# Binder substitutions against a *Streptomyces niveus* core-binding domain

The target is the core-binding (CB) domain-containing protein from *Streptomyces niveus*.

Target sequence: MGLEVGTPFLISPLFEYDVVLNGFFQSPGMRMRAVNTQFGYARDLAAFLTFLWASRRRKGWRDAVEEDHLAYLVWRRRDDDGPRIAGATWNREVAGVDAFYQWAVRSGHVPTGPIPKVAR

Starting binder sequence: MKKEIIIEFELNGVKFEARILISEDGEVIKIIAIKSPSNLKFLRDNEKERKKHIDAFKRIFEEEIEKNKGKDVRVIDEKER

All structures and binding outcomes here come from prediction rather than experiment.

## The binder's third strand and its surroundings

The first variant substitutes P to N at binder position 37. Computed against the starting design, the outcome is strongly positive for binding. Both residues only graze target E4, V5 and G6, but the neighbors gain contacts: binder S38 and N39 form hydrogen bonds with target T7, and binder A33 meets target A42. N probably allows a loop shape that the rigid P does not. This variant becomes the reference, the best design so far and the basis for further substitutions.

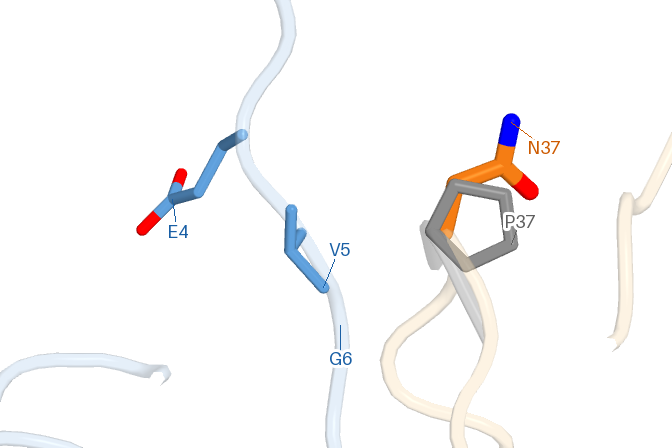
P to N at position 37 beside target E4, V5 and G6, with the old side chain gray, the new one orange and target residues blue. In every panel, a dashed line is a polar contact in that particular model; the discussion ignores those that don't recur across predictions.

F to W at position 57, in the binder's second helix, is predicted to be unfavorable for binding. W keeps target F9 and adds I11, but binder F16 loses F9 and the new hydrogen bonds to target T7 disappear. The larger ring may crowd its neighbors. F stays.

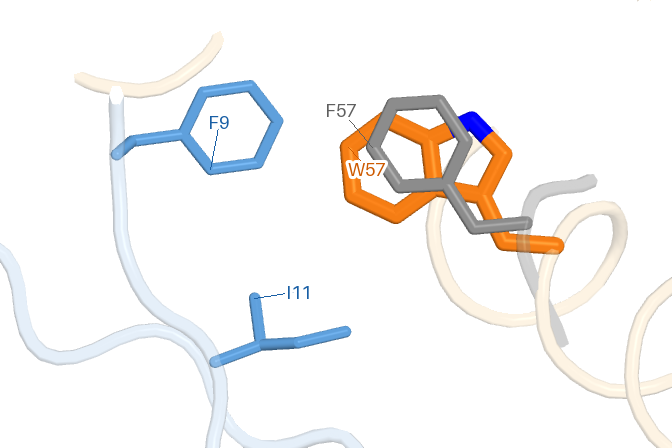
F to W at position 57, with target F9 and I11.

Benchmarked against the reference, the variant with N to M at position 37 ranks lower for predicted binding. M only brushes target V5 and G6, and the contacts gained with N are lost. Removing P is evidently not enough; the short, polar N may suit this loop's geometry. N is retained.

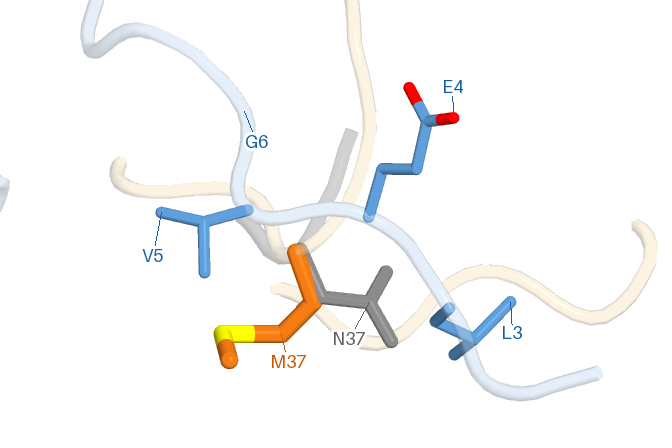
N to M at position 37, with target L3, E4, V5 and G6.

Swapped into the reference, I to W at position 32 impairs modelled binding. In the third strand, I32 pairs its backbone with target I11 and rests against that side chain. W loses both interactions and merely skims target F9 and L10, which suggests it is too bulky for the pairing. It is dropped.

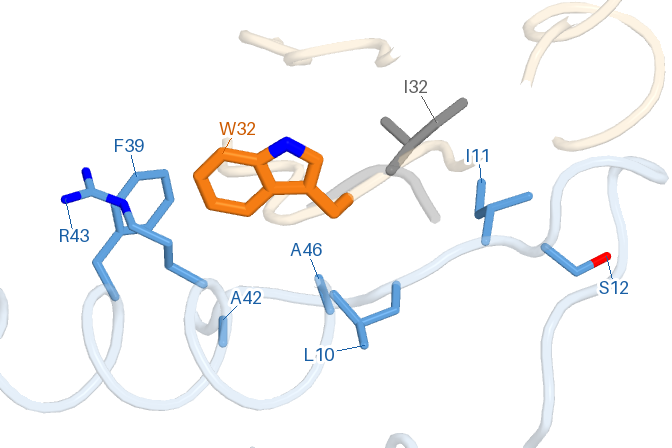
I to W at position 32, with target residues including L10, I11 and S12.

According to the model, A to V at position 33 likely enhances binding. A contacts target F39 and A42, whereas V contacts L10 and A42. Binder V28 and I32 also gain target F15, although binder I54 loses it. The branched side chain plausibly fills more of the hydrophobic space between the target's strand and helix. This variant becomes the reference.

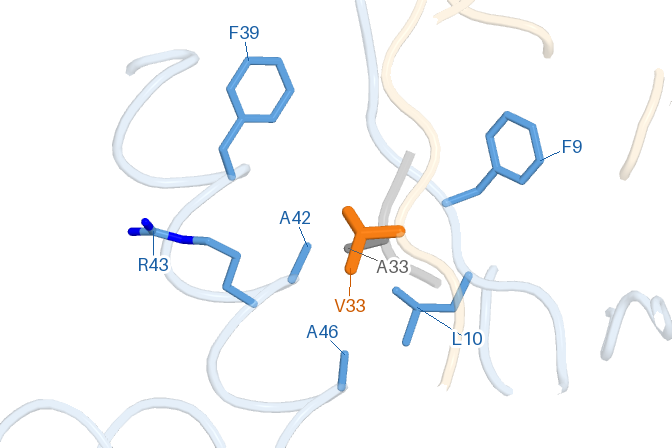
A to V at position 33, with target residues including L10, F39 and A42.

## Flanking strands, loops and helices

What R to E at position 19 produces is essentially unaltered predicted binding. In the binder's second strand, R has no persistent target contact and E only approaches target R43, probably too loosely for the opposite charges to help. R stays.

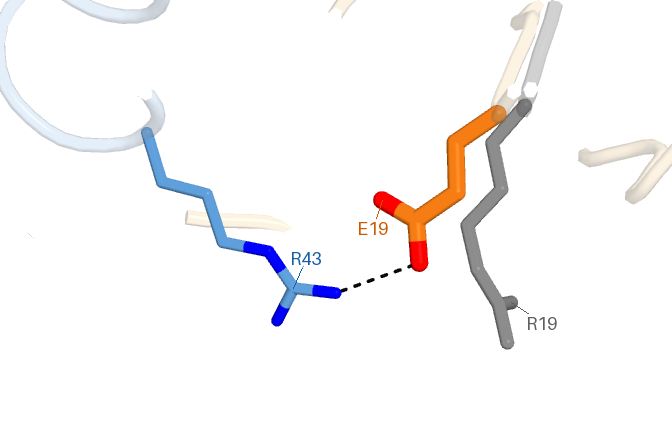
R to E at position 19, with target R43.

The next variant combines I to S at position 31 with L to S at position 43. The computed outcome is strongly negative for binding. Binder loop residue I31 contacts target L10, P13, A46, L49 and T50; S keeps only A46 and a backbone hydrogen bond to T50. In the first helix, binder L43 lies against target F9 and Y17, and S reaches neither. Lost hydrophobic burial is the likely cause, but the two shares cannot be separated. Neither substitution is kept.

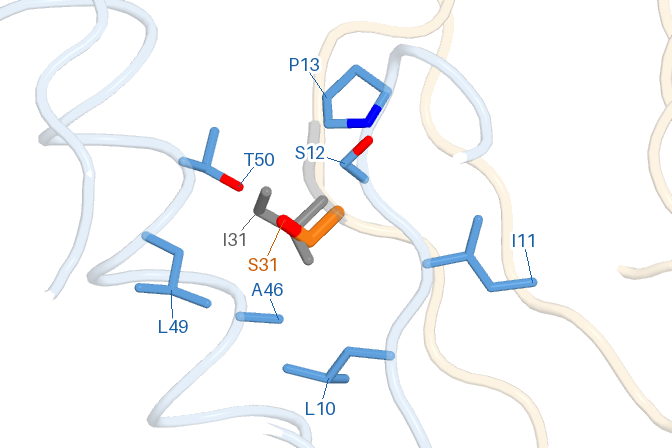
I to S at position 31, with target residues including L10, P13, A46, L49 and T50.

S to Y at position 36, at the end of the third strand, is expected to be unfavorable for binding. S lightly touches target G6 and T7, while Y forms a backbone hydrogen bond with G6 and lies against T7 and F9. However, binder V28 and I32 lose target F15, and binder I31 loses its close fit with target T50. The ring may gain local contact by shifting the rest of the interface. S stays.

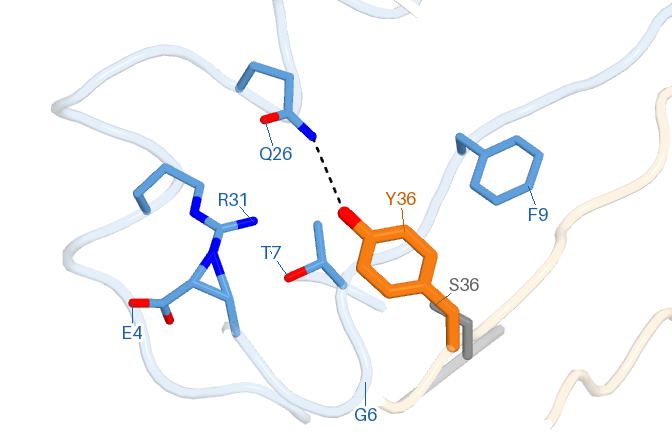
S to Y at position 36, with target residues including G6, T7 and F9.

Against the reference, the variant with R to E at position 50 ranks far lower for predicted binding. From the second helix, R lies along target Y17 and V19. E keeps only Y17, and binder L43 loses its contact with that ring. The long side chain of R probably covers this patch better than a shorter acid, though charge may also matter. R is retained.

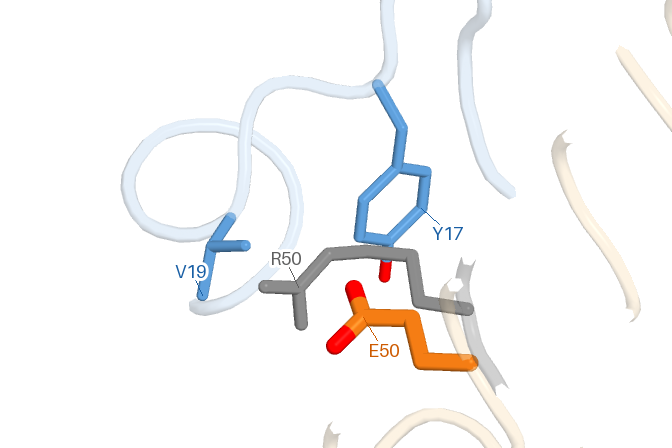
R to E at position 50, with target Y17 and V19.

Introduced together, S to A at position 36 and R to A at position 81 do not appreciably alter modelled binding. Binder A36 forms a backbone hydrogen bond with target G6. At the binder's C terminus, A gives up a salt bridge with target E93 but also removes like charge near target R76 and R92, and these effects may offset each other. The reference is unchanged.

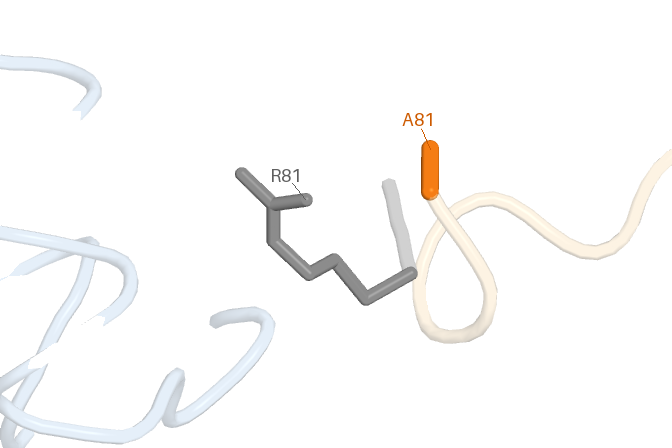
R to A at position 81, with the old binder laid onto the new pose and no target residue near enough to draw.

Another variant pairs I to V at position 34 with R to Q at position 44, which the model suggests likely enhances binding. V keeps the strand's backbone pairing and side-chain contact with target F9, but loses I11. In the first helix, R contacts only target Q26, whereas Q also meets N22 and Y17 and hydrogen-bonds to Y17 and the backbone of V19. Its amide offers a plausible explanation, but neither substitution is tested alone. Both enter the reference.

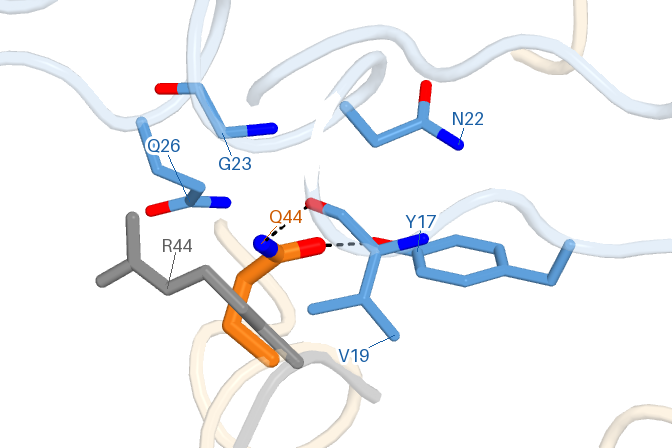
R to Q at position 44, with target Y17, V19, N22, G23 and Q26.

## Around the target's strand and adjoining loops

What R to E at position 19 and F to I at position 57 jointly produce is little change in predicted binding. Position 19 makes no lasting target contact with either residue. Binder I57 only grazes target F9 and I11, where F rests firmly on F9, so a smaller hydrophobic residue appears tolerable. Neither is carried forward.

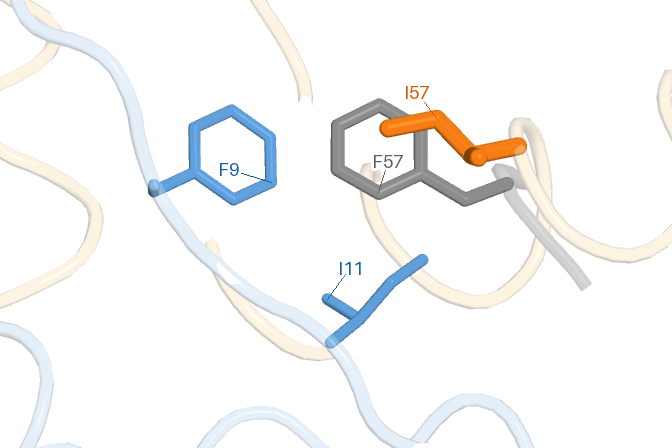
F to I at position 57, with target F9 and I11.

For I to S at position 32, the computed outcome is negative for binding. S preserves the backbone pairing with target I11 but loses the side-chain contacts with I11 and F15. Taken with the W variant, this suggests that the site needs a medium-sized hydrophobic residue. I32 stays.

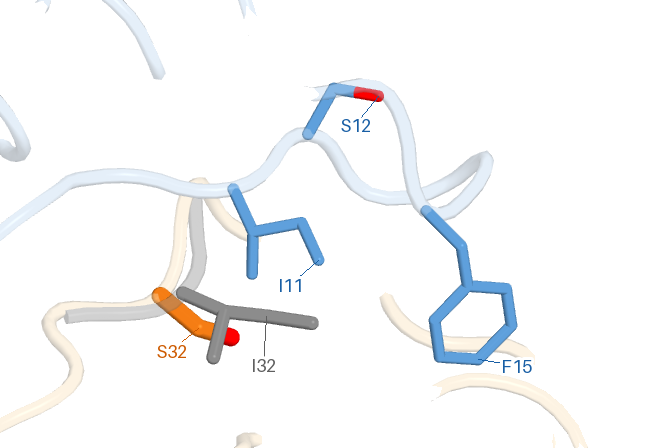
I to S at position 32, with target I11, S12 and F15.

N to D at position 39 is predicted to be neutral for binding. This binder loop residue keeps its backbone hydrogen bond to target Q26 and trades a hydrogen bond to T7 for a salt bridge with R31, apparently an even exchange. N stays.

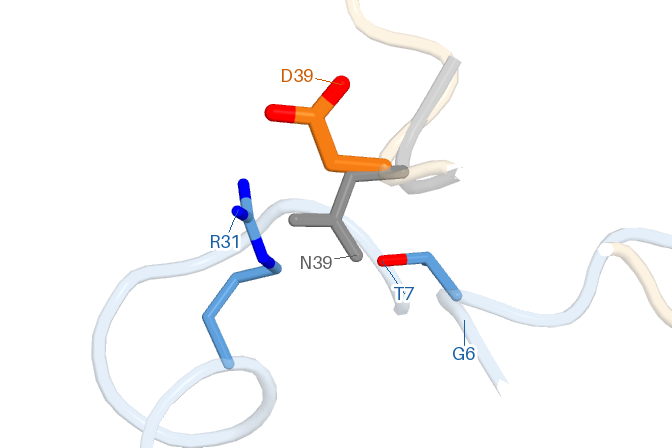
N to D at position 39, with target G6, T7 and R31.

## Along the binder's loops and helices

Benchmarked against the reference, the variant with I to V at position 29 ranks about equally for predicted binding. Both loop residues only skim target T50 and W53, so the missing methyl group probably buries little. The reference stands.

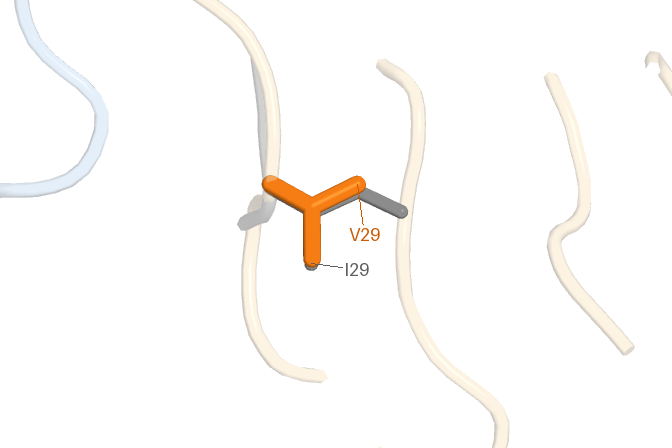
I to V at position 29, with no target residue near enough to draw.

Swapped into the current reference, F to W at position 57 again impairs modelled binding. Both rings contact target F9, while binder F61 gains target I11 and binder E62 loses target F15. Since I is tolerated and W is not, excess bulk may be displacing the second helix. F is retained.

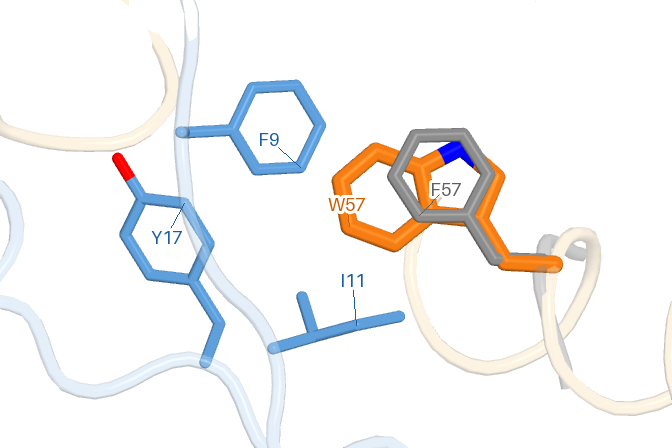
F to W at position 57, with target F9, I11 and Y17.

According to the model, K to E at position 58 likely has little effect on binding. Both residues lie against target F15 from the second helix, which suggests a contact made by the hydrocarbon stem regardless of charge. K stays.

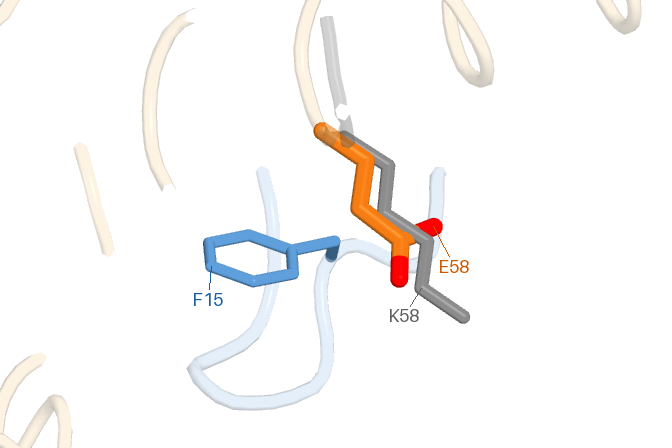
K to E at position 58, with target F15.

What K to Q at position 41 produces is essentially unaltered computed binding. In the first helix, K brushes target Q26, whereas Q hydrogen-bonds to target R31. Binder S38 meanwhile loses its backbone bond with target T7, possibly cancelling the gain. K stays.

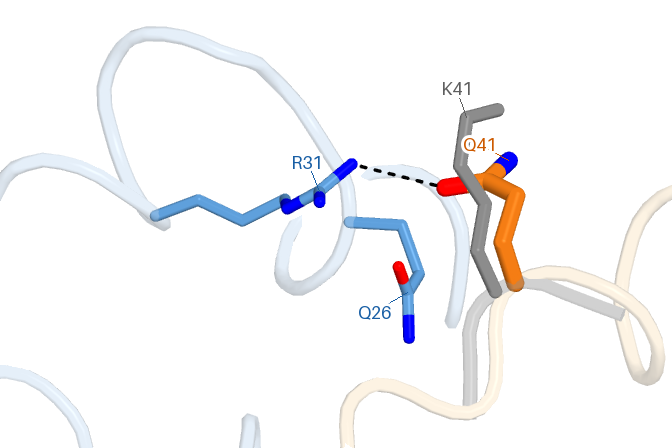
K to Q at position 41, with target Q26 and R31.

For K to T at position 30 combined with S to L at position 38, both in binder loops, the computed outcome is strongly negative for binding. T keeps the contact with target T50, although neighboring binder I31 loses its close fit there. L loses the backbone bond with target T7, binder N39 loses its bond to T7 too, and binder F16 leaves target F9. A disturbed loop at position 38 is a plausible cause, but neither substitution is isolated. Both are dropped.

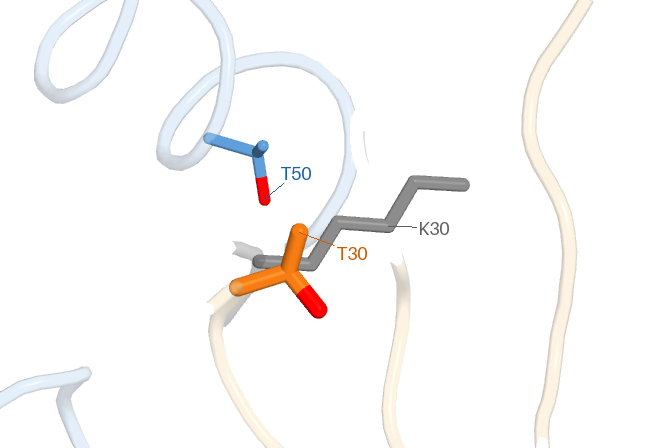
K to T at position 30, with target T50.

## The interface as a whole

The best design carries A to V at position 33, I to V at position 34, P to N at position 37 and R to Q at position 44. It ranks far above the start for predicted binding, and its modelled interface is confident.

Final binder sequence: MKKEIIIEFELNGVKFEARILISEDGEVIKIIVVKSNSNLKFLQDNEKERKKHIDAFKRIFEEEIEKNKGKDVRVIDEKER

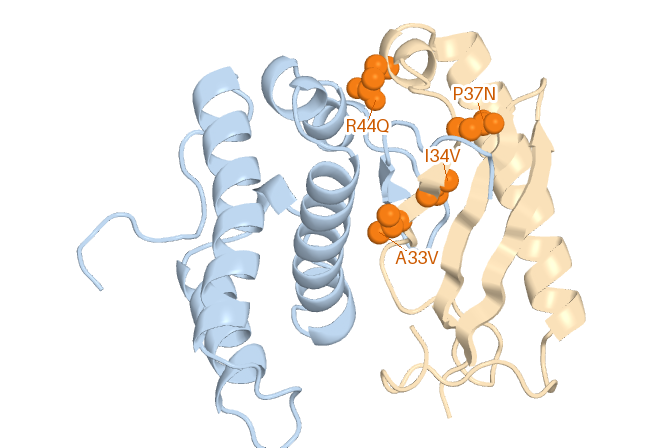
The final complex, with the target pale blue, the binder pale orange and side chains that differ from the start as orange spheres.

The predictions favor a binder strand that pairs with target F9 and I11 through positions 34 and 32, surrounded by well-fitted hydrophobic side chains. That means I at 32 and V at 33, and probably I at 31 against target L10, P13, A46, L49 and T50 and L at 43 against target F9 and Y17. Around target Y17 and V19, they favor a long R at 50 and, tentatively, a hydrogen-bonding Q at 44. Near target T7, they favor N at 37, with small residues at 36 and perhaps 38.

The predictions disfavor W at 32 or 57, Y at 36, P or M at 37, E at 50, and S in place of the hydrophobic anchors. The charge changes tried at 19, 39, 41 and 58 make little difference, and new local contacts offer no predicted benefit when they come at the expense of the wider fit.